# An antibody against an Lrp/AsnC family regulator

The target is an Lrp/AsnC family transcriptional regulator from Phyllobacteriaceae: MKCVFVQFRCRPGTTYDVADEIARREIHSELYSTSGEYDLLAKLYIPEEEDIGRFINDRLLDIDGIERSLTTLTFRAF

The starting antibody Fv, numbered sequentially along each chain: VH: QVQLQESGPGLVKPSETLSLTCTVSGGSISAAYVYWGWIRQPPGKGLEWIGSILHIGRTKYNPSLKSRVTISVDTSKNQFSLKMNSMTAADTAVYYCARESNEVDDGLVLVRRNFFAYWGQGTLVTVSS VL: QSALTQPPSVSGAPGQRVAISCTGSSANIGGGDGVHWYQQLPRTAPKLLIYGNDKRASGVPDRFSGSQSGTSASLVITGLQPEDEADYFCQSRDSSLKTKVFGTGTKVTVL

Every structure and every change in binding described here is a computed prediction, not a measurement.

## The heavy loops on the target's strands and helices

Heavy Ala32 rests on the target's Arg54 and heavy Val111 on its Arg68, while heavy Arg112 hydrogen-bonds to the target backbone at Leu61, Ile63, Ile66 and Glu67. Suppose heavy Ala32Asp, Val111Arg and Arg112Phe were present. Would the antibody be a poorer predicted binder?

Result: Yes, far poorer. Asp32 forms a salt bridge with the target's Arg54 but sits near its Asp51, and Arg111 meets its Arg68. Phe112 keeps only the backbone bond to Glu67. Charge repulsion and lost hydrogen bonds may both contribute.

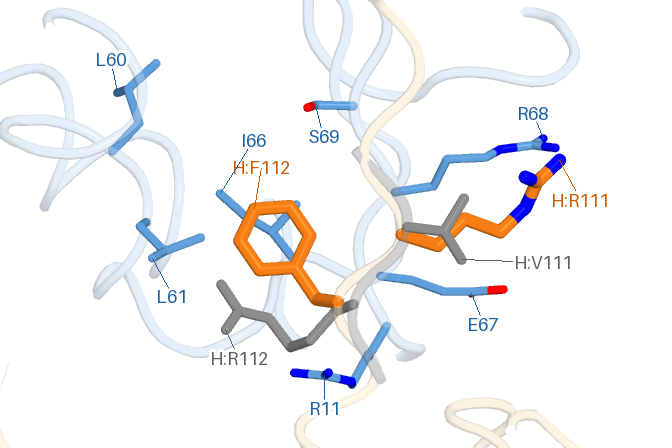
Heavy Arg112Phe and Val111Arg near target Leu61, Ile66, Glu67 and Arg68, with old side chains gray, new ones orange and target residues blue. The close-ups each come from a single predicted structure, whose polar contacts are dashed; some don't hold up in repeat predictions, and the text doesn't count them.

Heavy Ile56 contacts the target's Asp58; heavy Leu110 lies against its Leu61 and pairs backbones with its Ser69. Does a variant with heavy Ile56Val and Leu110Val outperform the starting design in predicted binding?

Result: Yes, and it becomes the best design so far. Both valines keep those contacts. New hydrogen bonds from heavy Tyr35 to target Asn57 and heavy Lys60 to target Asp62 suggest a subtly improved fit.

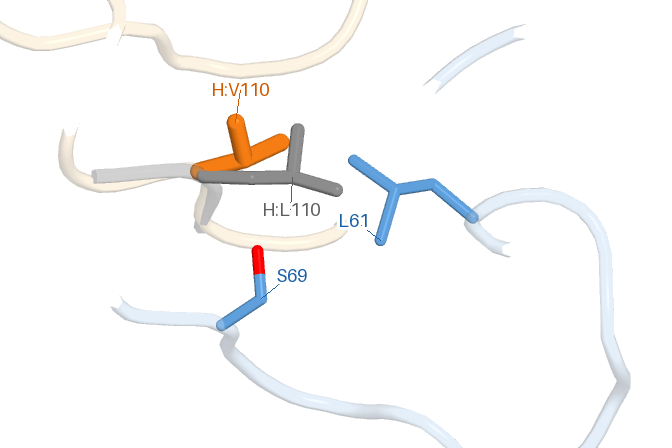
Heavy Leu110Val beside target Leu61 and Ser69.

Heavy Tyr33 covers the target's Gly53 and Asn57, whereas light Ser26 has no consistent contact. Is predicted binding enhanced by heavy Tyr33Arg with light Ser26Asp?

Result: No, it is greatly diminished, and the complex cannot be modelled reliably. Losing a flat ring against the helix is a plausible but unproven cause.

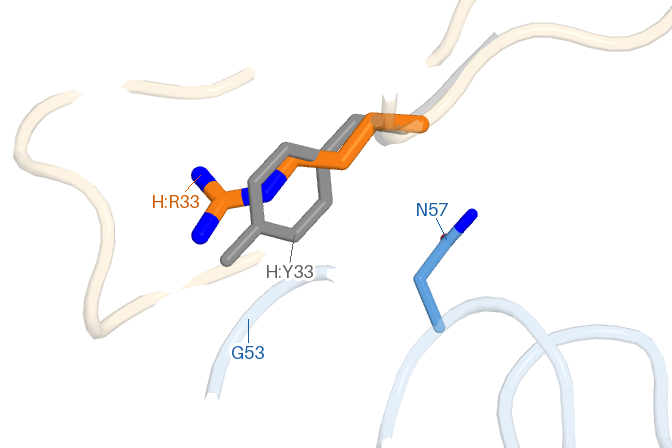
Heavy Tyr33Arg beside target Gly53 and Asn57.

Heavy Arg58 forms a salt bridge with the target's Asp62, and heavy Arg112 still grips the target backbone. Are heavy Arg58Ser and Arg112Gly together harmful or helpful to the modelled complex?

Result: Very harmful. No convincing binding arrangement emerges, probably because such small residues replace neither arginine's reach nor its charge.

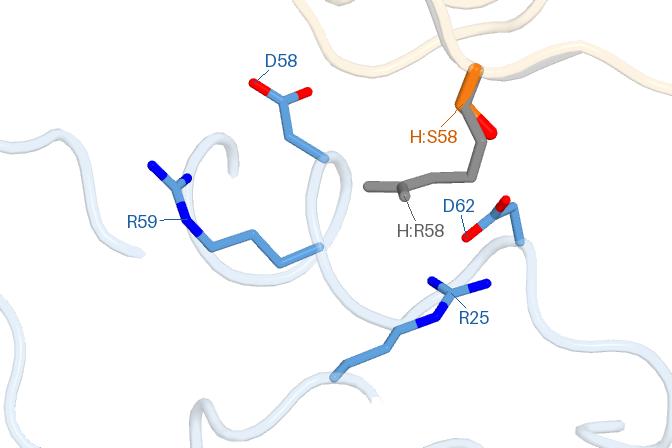
Heavy Arg58Ser, overlaid on the earlier pose, near target Arg25, Asp58 and Asp62.

Heavy Leu108 lies on the target's Thr71 and Leu73, heavy Val109 only grazes the neighbouring strand residues, and heavy Arg112 holds the backbone. Do heavy Leu108Gly, Val109Leu and Arg112Lys give better predicted affinity than the best design so far?

Result: No, poorer affinity. Gly108 keeps its backbone bond but loses the packing, and Leu109 adds little. Lys112 misses the bond to target Ile66, perhaps because lysine offers fewer hydrogen-bond donors.

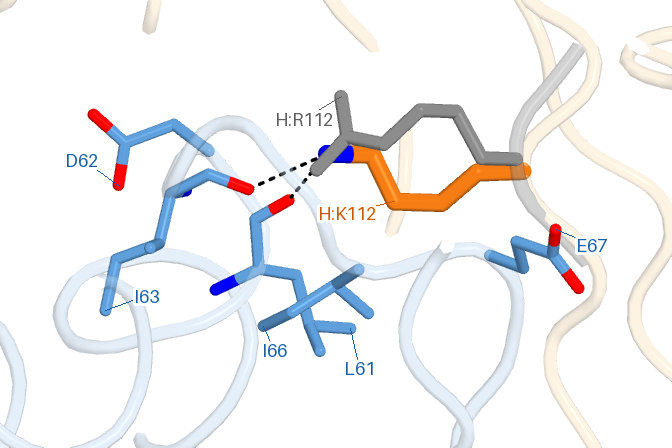
Heavy Arg112Lys near target Leu61, Ile63, Ile66 and Glu67.

Heavy Ala32 touches only the target's Arg54. Is complex formation predicted to be favoured or disfavoured by heavy Ala32Leu?

Result: Favoured, and this variant is carried forward. Leu32 spreads across the target's Gly53, Arg54 and Asn57, and heavy His55 gains a hydrogen bond to Arg54. The larger nonpolar side chain probably covers helix surface that alanine leaves open.

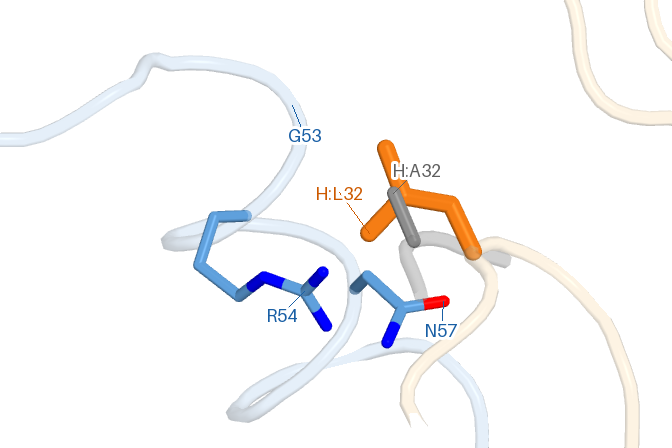
Heavy Ala32Leu against target Gly53, Arg54 and Asn57.

## The strand pairing and its surroundings

Heavy Leu32 now covers that helix, heavy Val110 pairs with the target's Ser69, and light Gly32 brushes its Glu67. Suppose we introduce heavy Leu32Tyr, heavy Val110Pro and light Gly32Arg. Would predicted binding be poorer?

Result: Yes, much poorer, and the antibody's placement becomes uncertain. Proline lacks the backbone NH used in strand pairing, making it a suspect, though either bulky newcomer could also interfere.

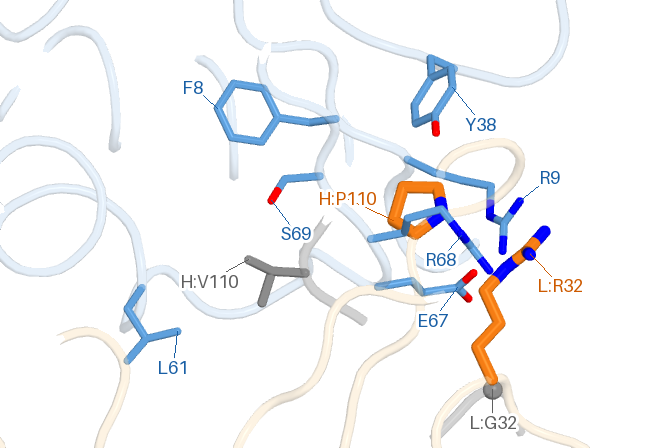
Heavy Val110Pro and light Gly32Arg, overlaid on the earlier pose, near target Leu61, Glu67 and Ser69.

Heavy Val110 contributes its backbone pairing, while light Gly31 makes no lasting contact. Does heavy Val110Met with light Gly31Asn outperform the best design so far in predicted binding?

Result: No, it underperforms. Met110 keeps the pairing and reaches the target's Leu61, while Asn31 skims its Glu67. Light Arg93 stops packing on target Arg11, but the contacts do not clearly explain the decline.

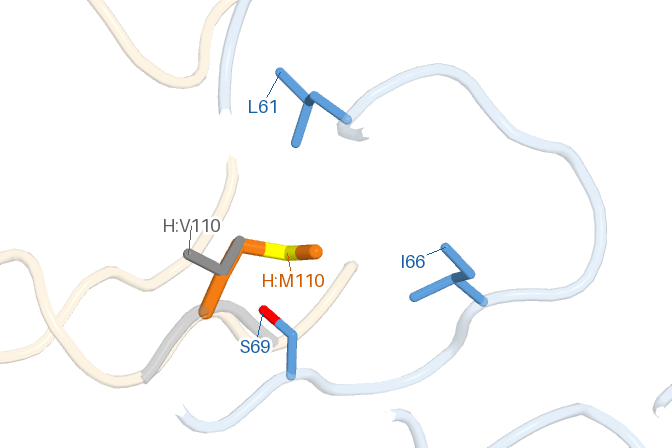
Heavy Val110Met near target Leu61, Ile66 and Ser69.

Heavy Tyr35 rests on the target's Leu61 and Asp62, heavy His55 hydrogen-bonds to its Arg54 and Asp58, and light Arg93 forms a salt bridge with its Asp64. Is predicted binding enhanced by heavy Tyr35Ile, heavy His55Arg and light Arg93Ser?

Result: No, diminished. Ile35 retains only Leu61, and Ser93 gives up the salt bridge. Arg55 pairs with target Asp58 but approaches the positive Arg54, which may offset that gain.

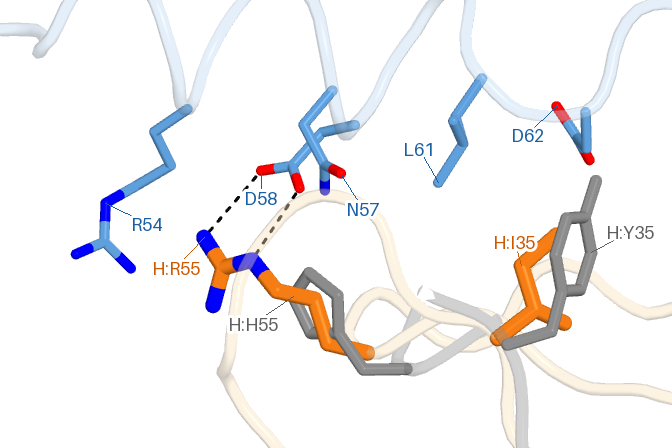
Heavy His55Arg and Tyr35Ile near target Arg54, Asp58, Leu61 and Asp62.

Return to heavy Val110 and its bond with the target's Ser69. Is heavy Val110Asn alone harmful or helpful to the modelled complex?

Result: Neither; it is roughly neutral, so valine stays. Asn110 preserves the pairing and touches target Leu61, suggesting that the backbone matters more here than a nonpolar side chain.

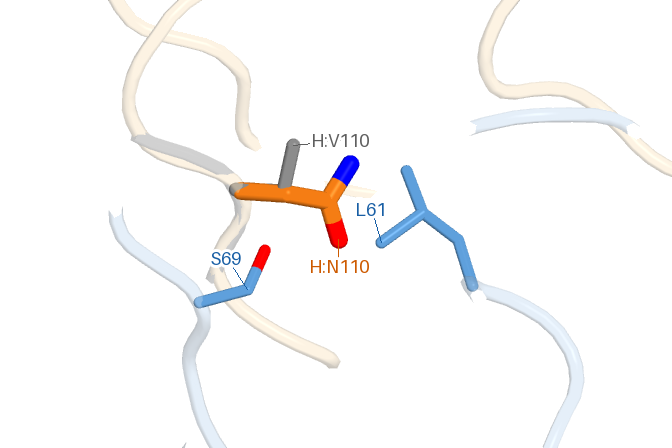
Heavy Val110Asn beside target Leu61 and Ser69.

## The patch around the target's Thr71 and Leu73

Heavy Leu32 covers the helix, heavy Asn102 barely reaches the target's Leu61, and heavy Leu108 both bonds to its Thr71 and packs on Thr71 and Leu73. Do heavy Leu32Ser, Asn102Leu and Leu108Ile give better predicted affinity?

Result: No, far poorer affinity. Leu102 gains packing on Leu61, but Ser32 hardly touches the helix, and Ile108 loses both the packing and the backbone bond. Loosening two sites probably outweighs the new contact.

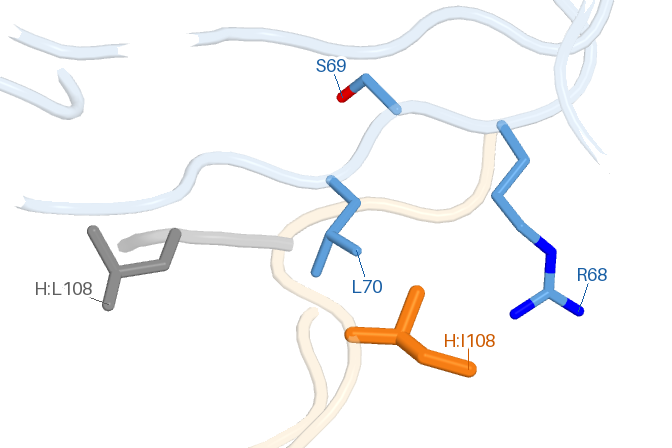
Heavy Leu108Ile near target Arg68, Ser69 and Leu70, with the old binder overlaid on the new pose.

Heavy Leu108 occupies this patch, and light Arg93 leans on the target's Arg11 while pairing with its Asp64. Is complex formation predicted to be favoured or disfavoured by heavy Leu108Val with light Arg93Lys?

Result: Disfavoured. Val108 keeps its backbone bond and Lys93 the salt bridge, but both lose their packing. Shorter reach may be the shared problem.

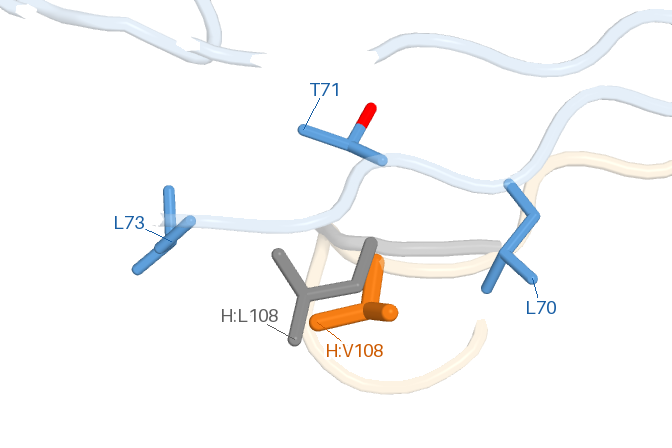
Heavy Leu108Val near target Leu70, Thr71 and Leu73.

Heavy Tyr35 contacts the target's Leu61 and Asp62, heavy Leu108 its Thr71 and Leu73, and heavy Val110 its Ser69. Suppose heavy Tyr35Ser, Leu108Trp and Val110Met were present. Would this be a poorer predicted binder?

Result: No, a better one, and all three changes are kept. Trp108 retains leucine's contacts and extends to the target's Ile52, Met110 packs on its Leu61, and Ser35 loses steady contact. The broad indole ring is a likely contributor, although no variant tests it alone.

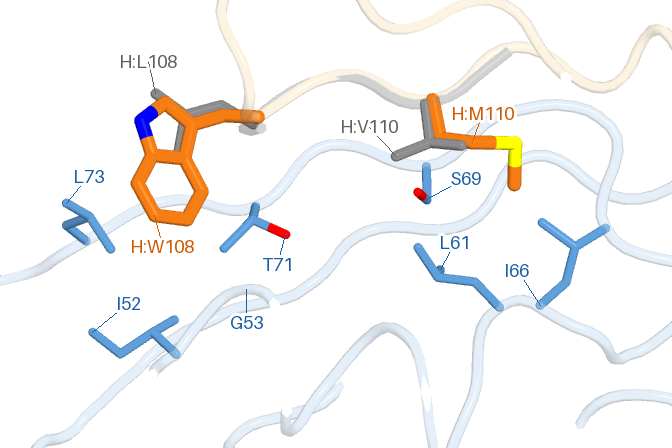
Heavy Leu108Trp and Val110Met near target Ile52, Leu61, Thr71 and Leu73.

## The salt bridges

Heavy Ser30 hydrogen-bonds through its backbone to the target's Arg54. Heavy Arg58 and light Asp33 form salt bridges with its Asp62 and Arg11, respectively. Does heavy Ser30Pro with heavy Arg58Thr and light Asp33Pro outperform the best design so far in predicted binding?

Result: No, it falls far short. Pro30 keeps its bond and Thr58 hydrogen-bonds to Asp62, but light Pro33 loses regular contact. Removing both salt bridges is the likely cost.

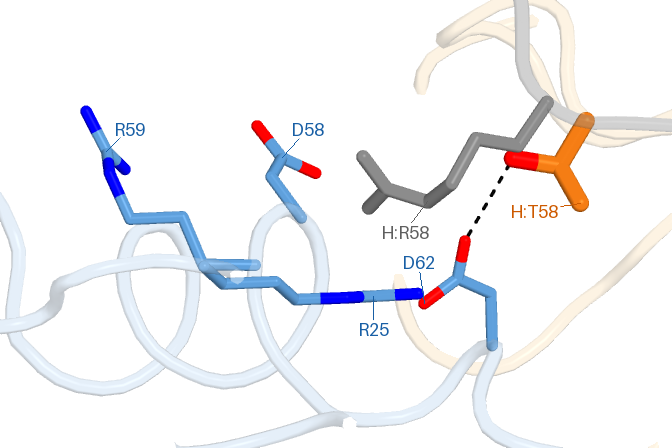
Heavy Arg58Thr near target Arg25, Asp58 and Asp62.

Besides pairing with Asp62, heavy Arg58 packs on the target's Arg25 and bonds to the backbone of its Asp58. Is predicted binding enhanced by heavy Arg58His alone?

Result: No, diminished. His58 touches and hydrogen-bonds to Asp62 but loses the other interactions. Arginine's length and charge apparently outweigh any repulsion from Arg25.

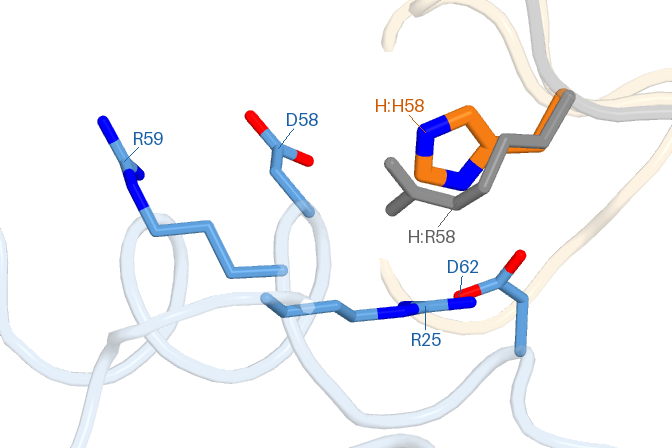
Heavy Arg58His near target Arg25, Asp58 and Asp62.

## What the target wants

The best design overall carries heavy Ala32Leu, Tyr35Ser, Ile56Val, Leu108Trp and Leu110Met. It has a confidently modelled interface and is predicted to bind far better than the starting antibody.

Its sequence: VH: QVQLQESGPGLVKPSETLSLTCTVSGGSISALYVSWGWIRQPPGKGLEWIGSILHVGRTKYNPSLKSRVTISVDTSKNQFSLKMNSMTAADTAVYYCARESNEVDDGWVMVRRNFFAYWGQGTLVTVSS VL: QSALTQPPSVSGAPGQRVAISCTGSSANIGGGDGVHWYQQLPRTAPKLLIYGNDKRASGVPDRFSGSQSGTSASLVITGLQPEDEADYFCQSRDSSLKTKVFGTGTKVTVL

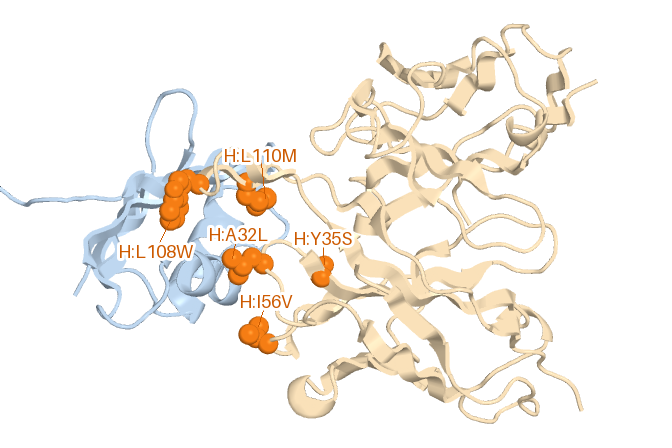
The final complex, with the target pale blue, the antibody pale orange and side chains that differ from the start as orange spheres.

The predictions favour a heavy CDR3 whose residues 108, 110 and 112 pair backbones with the target's Thr71, Ser69 and Glu67. Heavy 108 appears to want a large hydrophobic side chain, and heavy 112 an arginine to bond with backbone carbonyls. Heavy 110 is more tolerant, accepting valine, asparagine or methionine.

On the helix, they favour leucine at heavy 32, with heavy Tyr33 and His55 retained. They also favour keeping three salt bridges: heavy Arg58 to target Asp62, light Arg93 to target Asp64, and light Asp33 to target Arg11.

They argue against replacing heavy Arg58 or Arg112, small or beta-branched residues at heavy 108, proline in the paired strand, and new positive charges beside the target's Arg54 or Arg68. Apart from Arg58, these warnings rest on combined changes, so each is tentative.